The target is a C-type lysozyme inhibitor domain-containing protein from Zymomonas.

Target sequence: MKLKYLTLLALFVTTPILAEETSKNINIQEKSYHYLCDNKKNVTAHYINSEDQSRKETVSFLRLDIGDQSYGLTEAVSASGERYIGHHGLDLSHGLIWWSKGDSAFLSVFKGDNAQNSRIIYRNCRLLK

Starting antibody Fv, with heavy chain (HC) and light chain (LC) each numbered sequentially: VH: EVQLVQSGAEVKKPGESLKISCKGSGYTSNDYYVGWVRQMPGKGLEWMGIIYPELGSIRYSPSFQGQVTISADKSITTAYLQWSSLKASDTAMYYCAREEEDSPDFYWGQGTLVTVSS VL: DIVMTQTPLSSPVTLGQPASISCRSSQSLLSPSGTNQLSWLQQRPGQPPRLLIYDASNRASGVPDRFSGSGAGTDFTLKISRVEAEDVGVYYCMQVKEAVNTFGGGTKVEIK

The two are predicted to dock like this:
Amino acid sequence: MKLKYLTLLALFVTTPILAEETSKNINIQEKSYHYLCDNKKNVTAHYINSEDQSRKETVSFLRLDIGDQSYGLTEAVSASGERYIGHHGLDLSHGLIWWSKGDSAFLSVFKGDNAQNSRIIYRNCRLLK
Amino acid sequence: EVQLVQSGAEVKKPGESLKISCKGSGYTSNDYYVGWVRQMPGKGLEWMGIIYPELGSIRYSPSFQGQVTISADKSITTAYLQWSSLKASDTAMYYCAREEEDSPDFYWGQGTLVTVSS
Amino acid sequence: DIVMTQTPLSSPVTLGQPASISCRSSQSLLSPSGTNQLSWLQQRPGQPPRLLIYDASNRASGVPDRFSGSGAGTDFTLKISRVEAEDVGVYYCMQVKEAVNTFGGGTKVEIK
């Protein structure tokens, strides 16, 4: 009768400690909104606000979920409503524009950097309750 | 540079129809709204409604729904404001205003004075 | 329908003195992105309106720094730190959150 010694292997979890430390001073808020557009098309808009509390700076992003795909856009300026744009928001050669006013929105696509010549692909999007 | 030029002043009698115009030039984008704003003599500004010419989508302020018609002809970059039967209370200055992408501002027309009197 | 209420209706001010204009909305103007969708406009006599402030606190291009906006949610303020003769006119707050914008009733700033 003698105890076997057990070699305990210390596992270093190199988990994203950087991500956890970043989140300690970064406050992230997400609000999600569901839209129904013409031809029964669905868009989920995730408004993501990142606040650096130590510098009192806020950055706003939009993630659009359409089917099984997700698209990232950044805030652009508009006189009314809110406008988001991604120059490679759809794919490497196409950008996206999301423009909302109250409970209404639409989604447009453009080629390359030619955001001025866009085409609406999701029309008459309305916010669902 | 974007410019909005409105049609000239109008003197009308009650019951007459009227269509005033707002012609844009220097547009760099198809991605814009055009709105109409009323200012009655000695009064404040009132949004009447907006049109998105690319879609033909129109939204009216509740107090103007059914009172006027907003329309656009995107082929000539022109928006319209129309009455089927003018009233003396329609006497006002009417401005058009245009949004453009990447701008926090509106471009304003010079105004169209409409006078409705016997 | 968002109702915008401005006070005062008239603000007679001595040259070089401050002016303060209050605007209240019937609903929060805070957008999903965390932006307060409120603009301030100036209308000089005989002219179309001119943008002063957007997103409640951002000064438009070419607007002097004596103009400042503050507030959030439903309560907003425009301040002119030192009124000059060129500041005479009517000032409007405007909600830009809904499909159709709404003006406040206006505040006339004048020199007494």
């Amino acid at each position: 009768m003698k105890l076997k010694y057990l070699t305990l292997l210390a596992l270093f979890v190199t988990t994203p400690i950087l991500a956890e430390e970043t989140s300690k001073n970064i406050n992230i808020q997400e609000k999600s909104y569901h839209y129904l557009c013409d031809n029964k098309k669905n868009v989920t808009a995730h408004y993501i606000n990142s606040e650096d509390q130590s510098r009192k700076e806020t950055v706003s992003f939009l993630r659009l979920d359409i089917g099984d795909q997700s698209y990232g856009l950044t805030e652009a300026v508009s006189a009314s409503g809110e406008r988001y744009i991604g120059h490679h928001g759809l794919d490497l050669s196409h950008g996206l524009i999301w423009w909302s006013k109250g409970d209404s929105a639409f989604l447009s696509v453009f080629k390359g950097d030619n955001a001025q010549n866009s085409r609406i692909i999701y029309r008459n999007c309305r916010l669902l309750k | 540079e974007v410019q909005l030029v409105q049609s000239g002043a109008e003197v009308k009698k009650p019951g007459e129809s009227l269509k005033i115009s707002c012609k844009g030039s220097g547009y760099t984008s198809n991605d814009y709204y055009v709105g109409w704003v009323r200012q009655m003599p000695g009064k404040g500004l009132e949004w009447m409604g907006i049109i998105y010419p690319e879609l033909g989508s129109i939204r009216y302020s509740p107090s103007f729904q059914g009172q006027v018609t907003i329309s656009a002809d995107k082929s000539i970059t022109t928006a319209y404001l129309q009455w089927s039967s003018l009233k003396a209370s329609d006497t006002a200055m009417y401005y058009c205003a245009r949004e453009e992408e990447d701008s926090p501002d509106f471009y304003w027309g010079q105004g169209t004075l409409v006078t409705v009197s016997s | 329908d968002i109702v915008m209420t401005q006070t005062p209706l008239s603000s007679p001010v001595t040259l070089g003195q401050p002016a303060s204009i209050s605007c209240r909305s019937s609903q929060s103007l805070l957008s999903p992105s965390g932006t307060n969708q409120l603009s301030w406009l100036q209308q000089r006599p005989g002219q179309p309106p001119r943008l002063l402030i957007y997103d409640a606190s951002n000064r438009a291009s070419g607007v002097p720094d004596r103009f400042s906006g503050s507030g959030a949610g439903t309560d907003f303020t425009l301040k002119i730190s030192r009124v000059e003769a060129e500041d005479v006119g009517v000032y409007y707050c405007m909600q830009v959150k809904e499909a159709v914008n709404t003006f406040g009733g206006g505040t006339k700033v004048e020199i007494k």

All structures and binding effects here are computational predictions, not experimental measurements.

## Mutant 1: HC 106

With HC phenylalanine 106 to methionine, the binder may well bind the target far less avidly. The phenylalanine, in CDR-H3, rests against target Ala79, whereas the mutant cannot be placed on the target reliably. The rigid ring may support the loop in a way flexible methionine cannot. The starting design remains the template, the best design so far and the basis for the next swap.

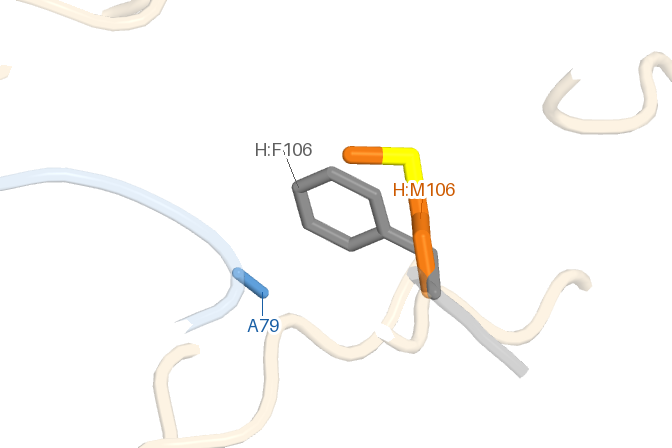
HC phenylalanine 106 to methionine beside target Ala79, with the old side chain gray, the new one orange and the target blue. In every panel, a dashed line is a polar contact in that particular model; the discussion ignores those that don't recur across predictions.

## Mutant 2: HC 52

Given HC tyrosine 52 to histidine, predicted binding rises sharply. Tyrosine lies against target Phe106 and Ile120, and histidine keeps only Phe106. Its neighbors gain contacts, however: HC Ile50 with target Lys101, HC Glu54 with target Ile120, and HC Leu55 with target Phe106. The smaller ring probably lets CDR-H2 settle closer. This mutant becomes the template.

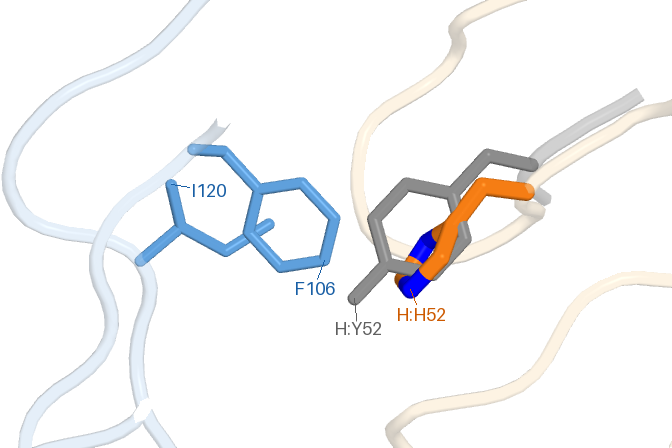
HC tyrosine 52 to histidine, with target Phe106 and Ile120.

## Mutant 3: HC 30 and 55

Swapping HC asparagine 30 to glutamine and HC leucine 55 to aspartate produces weaker predicted binding. HC Gln30 loses the hydrogen bonds to the backbone of target Gln116 and Ser118. HC Asp55 bonds to the backbone of target Asn124 but gives up leucine's packing against target Phe106 and Ile120. A carboxylate seems ill suited to that hydrophobic patch, although this pair cannot apportion the blame. Neither swap is kept.

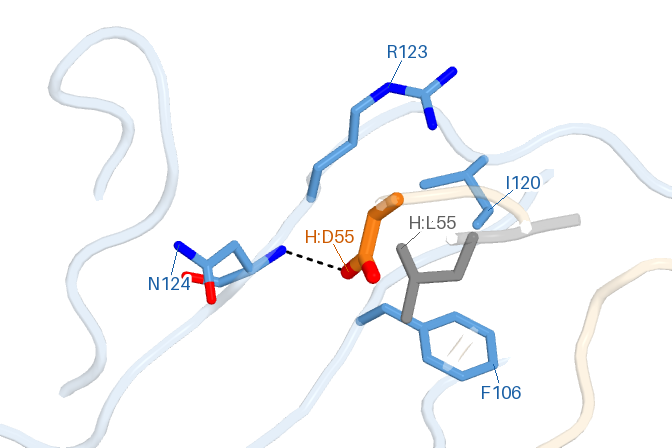
HC leucine 55 to aspartate, with target Phe106, Ile120, Arg123 and Asn124.

## Mutant 4: LC 33 and 34

With LC serine 33 to aspartate and LC glycine 34 to glutamate, the modelled interaction is undermined. In the template, LC Ser33 hydrogen-bonds to target Asn49 and Glu82. Neither new residue holds a stable contact, and the binder docks differently. Repulsion from target Glu82 is a plausible cause, as is the loss of glycine's flexibility. The template stands.

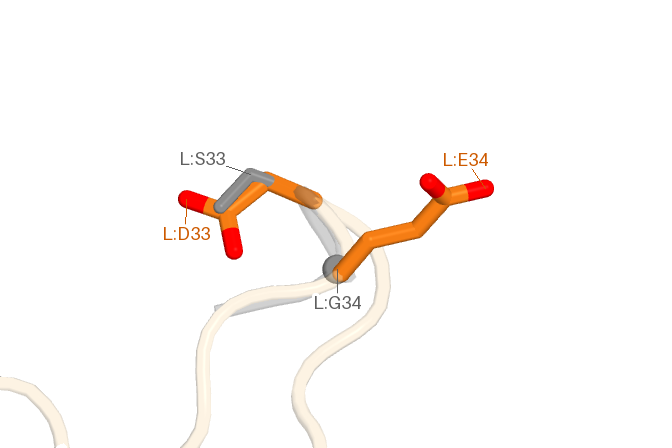
LC serine 33 to aspartate and glycine 34 to glutamate, with the old binder overlaid on the new pose and no target residue near enough to draw.

## Mutant 5: HC 99 and 106

Grafting HC glutamate 99 to glutamine and HC phenylalanine 106 to aspartate onto the template greatly loosens its predicted grip. HC Glu99 forms a salt bridge with target Lys101, hydrogen-bonds to target Ala79 and Ser80, and lies against target Trp99. Neutral glutamine manages only a hydrogen bond to that lysine, while HC Asp106 hardly reaches target Ala79. New contacts from nearby CDR-H3 residues apparently cannot offset the combined loss. Both swaps are dropped.

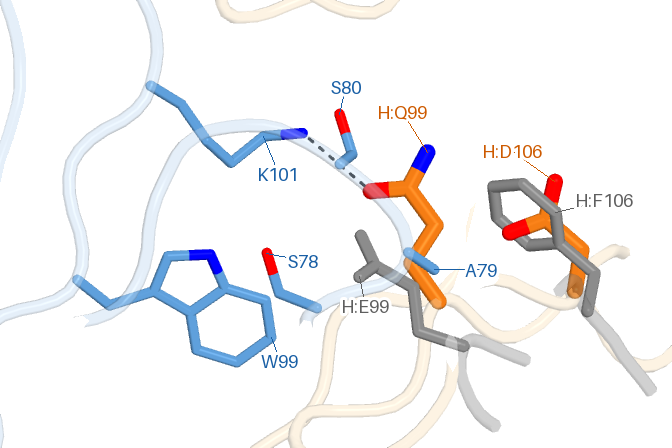
HC glutamate 99 to glutamine and phenylalanine 106 to aspartate, with target Ala79, Ser80, Trp99 and Lys101.

## Mutant 6: LC 37 and 99

If the swaps are LC glutamine 37 to arginine and LC alanine 99 to valine, the binder is expected to bind more strongly. Glutamine bonds only to the backbone of target Gly81. Arginine, longer and rich in hydrogen-bond donors, also reaches the backbone of target Ser78 and Ala79 and lies along Ser80. LC Val99 presses against target Lys101, which alanine only grazes, and HC Arg59 gains a salt bridge with target Asp103. Either swap may contribute, and both enter the template.

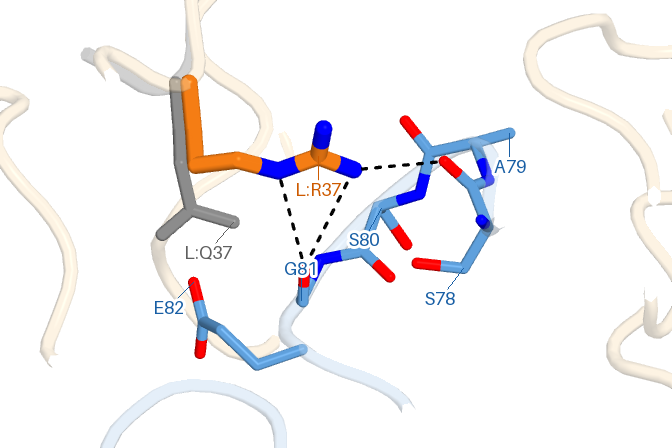
LC glutamine 37 to arginine, with target Ser78 through Glu82.

## Mutant 7: LC 32

With LC proline 32 to tryptophan, the binder is predicted to bind less avidly. Both residues sit against target Tyr33 and Tyr47, but tryptophan loses proline's contact with target Glu82 and its backbone hydrogen bond to target Asn49. Compact proline may hold CDR-L1 in a shape that suits this surface, and it stays.

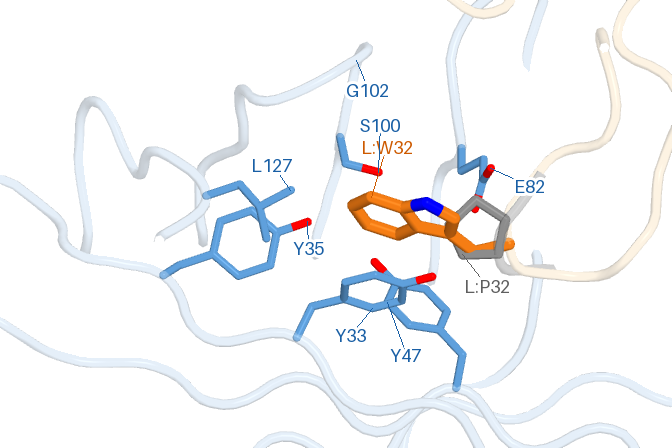
LC proline 32 to tryptophan, with target residues including Tyr33, Tyr47 and Glu82.

## Mutant 8: HC 31 and LC 35

Given HC aspartate 31 to glutamine and LC threonine 35 to lysine, computed binding rises. The aspartate contacts target Trp99 and Phe106. Glutamine keeps Phe106, exchanges Trp99 for Ile120 and hydrogen-bonds to the backbone of target Ser118, a role that suits its amide. LC Lys35 lies against target Glu75, which threonine scarcely reaches. Their opposite charges may help, though no salt bridge appears. The swaps join the template together, their separate effects unknown.

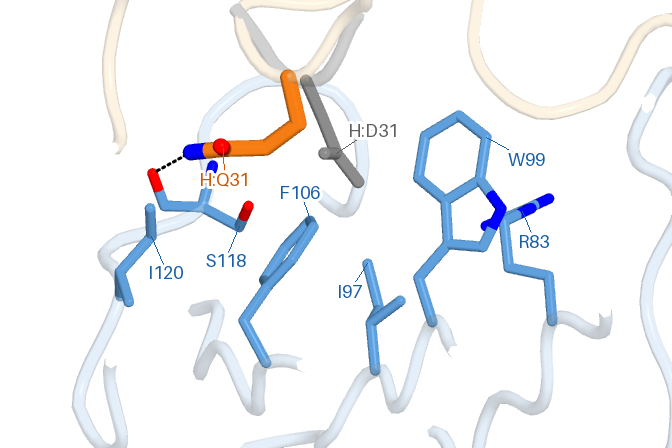
HC aspartate 31 to glutamine, with target residues including Trp99, Phe106, Ser118 and Ile120.

## Mutant 9: HC 102 and LC 96

Swapping HC aspartate 102 to glutamate and LC valine 96 to tyrosine produces much weaker predicted binding. HC Glu102 keeps the salt bridge with target Arg83 but loses the backbone pairing with target Val77. LC Tyr96 only brushes target Ala79 and Ser80, where valine fits closely, and loses the backbone pairing with target Gly81. Larger side chains may keep the main chains apart along this loop. The template is retained.

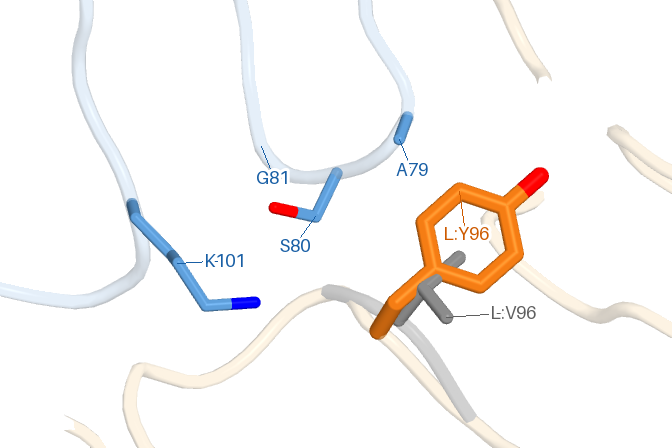
LC valine 96 to tyrosine, with target Ala79, Ser80, Gly81 and Lys101.

## Mutant 10: HC 55

After the swap of HC leucine 55 to methionine, the modelled interaction is essentially undisturbed. Both cover target Phe106, Ile120 and Arg123. Methionine adds contact with target Asn124 but lacks the backbone hydrogen bond to Arg123. Either hydrophobic side chain seems to serve, and the template keeps leucine.

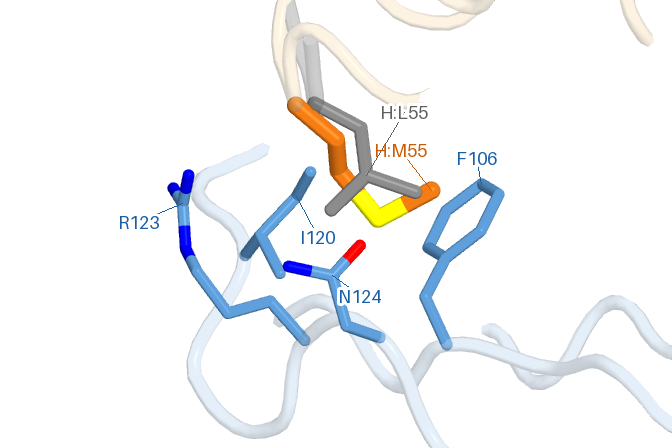
HC leucine 55 to methionine, with target Phe106, Ile120, Arg123 and Asn124.

## Mutant 11: LC 34 and 97

Grafting LC glycine 34 to tyrosine and LC lysine 97 to leucine onto the template leaves its predicted grip about the same. Tyrosine gains contacts with target Gln29 and Asn49, perhaps offset as LC Pro32 leaves target Glu82 and LC Ser33 leaves target Glu75. LC 97 bonds to target Gly102 through its backbone, which leucine can do as well as lysine. Neither swap is adopted. The tolerance of tyrosine suggests that mutant 4 suffers more from its acids than from losing glycine.

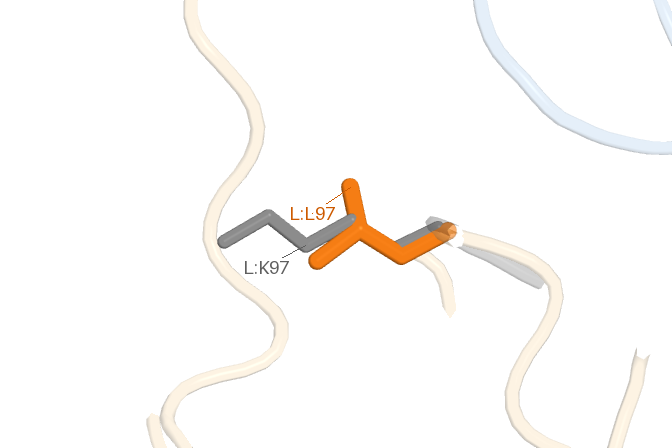
LC lysine 97 to leucine, with no target residue near enough to draw.

## Mutant 12: HC 30

If the only swap is HC asparagine 30 to glutamine, the binder is expected to bind about as strongly. Glutamine loses hydrogen bonds to target Asn117 and Ser118, but still touches Asn117 and pairs with the backbone of target Gln116. This points to HC Asp55 as the likelier problem in mutant 3, although the template has since changed. Asparagine stays.

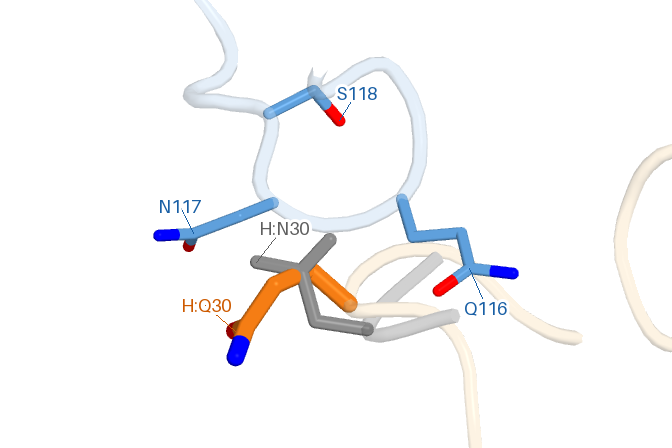
HC asparagine 30 to glutamine, with target Gln116, Asn117 and Ser118.

## Mutant 13: LC 99

With LC valine 99 to isoleucine, the binder is predicted to bind much as before. Both branched side chains lean on target Lys101, and the extra carbon finds no new partner. Elsewhere, HC Glu101 loses its salt bridge with target Arg83 and LC Ser33 gains contact with target Glu82. The template keeps valine.

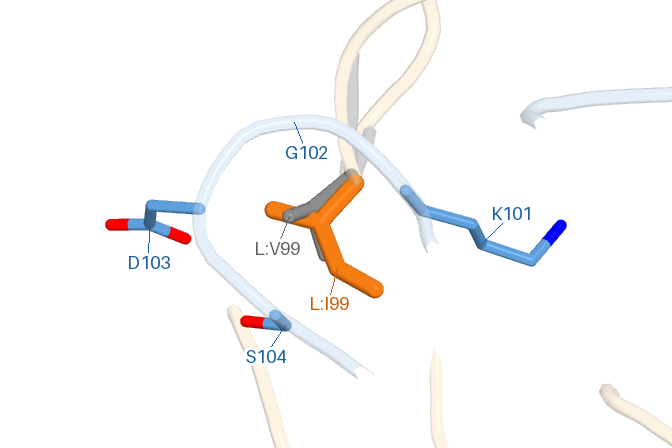
LC valine 99 to isoleucine, with target Lys101 through Ser104.

## Mutant 14: LC 37

Given LC arginine 37 to tyrosine, computed binding drops. In this template, arginine hydrogen-bonds to target Ser78 and Gly81 and lies along Ser80. Tyrosine instead rests on target Gly81 and Glu82, bonding to the latter. Its stiff ring and hydroxyl probably cannot span the loop's backbone as arginine does. The swap is set aside.

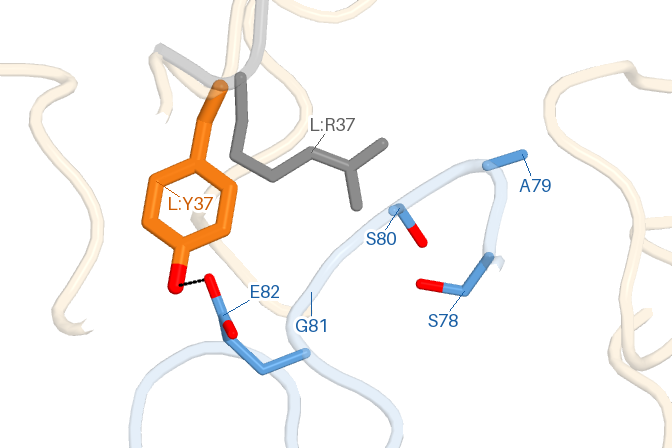
LC arginine 37 to tyrosine, with target Ser78 through Glu82.

## Mutant 15: LC 99

Swapping LC valine 99 to glutamate produces essentially unaltered predicted binding. Glutamate still touches target Lys101 and adds a hydrogen bond to target Ser104 and a salt bridge with target Arg126. Meanwhile, HC Arg59 loses its own bonds to target Asp103 and Ser104. The gains and losses appear to cancel, so a new salt bridge is best judged together with its neighbors. Valine remains.

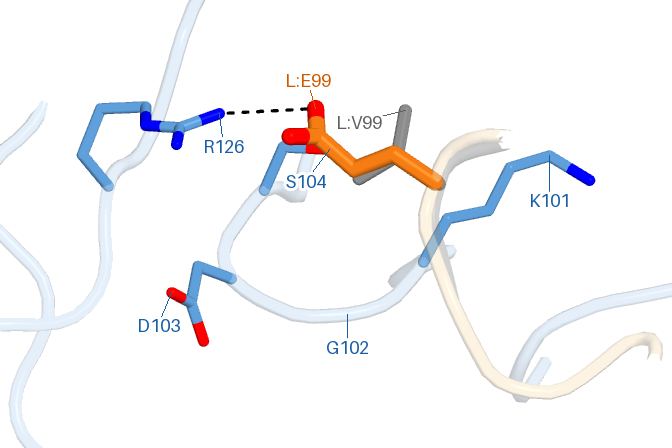
LC valine 99 to glutamate, with target Lys101 through Ser104 and Arg126.

## Mutant 16: LC 37

After the swap of LC arginine 37 to tryptophan, the modelled interaction is undermined. Tryptophan keeps a hydrogen bond to the backbone of target Gly81 but loses Ser78 and Ser80, and LC Val96 slips off target Ala79. Like tyrosine, it lies toward target Glu82, which suggests that reaching Ser78 is part of arginine's advantage. The template is unchanged.

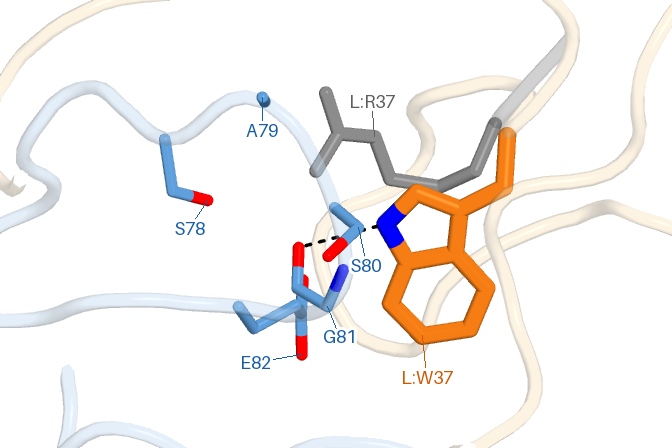
LC arginine 37 to tryptophan, with target Ser78 through Glu82.

## What the predictions favor

The best design is mutant 8, predicted to bind far better than the start. It carries HC tyrosine 52 to histidine, HC aspartate 31 to glutamine, LC glutamine 37 to arginine, LC alanine 99 to valine and LC threonine 35 to lysine.

Final sequence: VH: EVQLVQSGAEVKKPGESLKISCKGSGYTSNQYYVGWVRQMPGKGLEWMGIIHPELGSIRYSPSFQGQVTISADKSITTAYLQWSSLKASDTAMYYCAREEEDSPDFYWGQGTLVTVSS VL: DIVMTQTPLSSPVTLGQPASISCRSSQSLLSPSGKNRLSWLQQRPGQPPRLLIYDASNRASGVPDRFSGSGAGTDFTLKISRVEAEDVGVYYCMQVKEVVNTFGGGTKVEIK

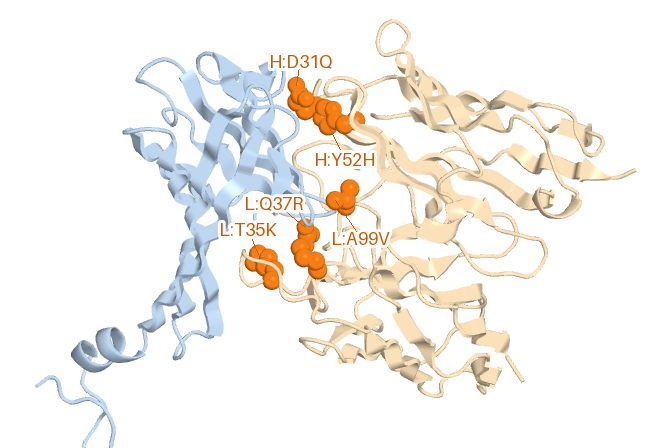
The final complex, with the target pale blue, the binder pale orange and side chains that differ from the start as orange spheres.

The predictions favor a binder that closely follows the target loop from Val77 to Gly81. HC Asp102, HC Ser103 and LC Val96 pair with its backbone, HC Phe106 sets a ring against it, and LC Arg37 supplies far-reaching hydrogen-bond donors. Acidic side chains at HC 99 and HC 102 meet target Lys101 and Arg83, respectively.

Around target Phe106 and Ile120, the preference is for a compact histidine at HC 52 and a hydrophobic leucine or methionine at HC 55. Proline at LC 32 suits target Tyr33 and Tyr47. HC Gln31 and LC Lys35 are favored as a pair, while HC 30, LC 97 and LC 99 tolerate some variation.

The predictions disfavor replacing HC Phe106 and placing large aromatic rings at LC 32 or LC 37. Paired swaps also caution, less specifically, against acids at HC 55 or at LC 33 and 34, against neutralizing HC Glu99, and against enlarging HC 102 and LC 96, where the binder's backbone meets the target's.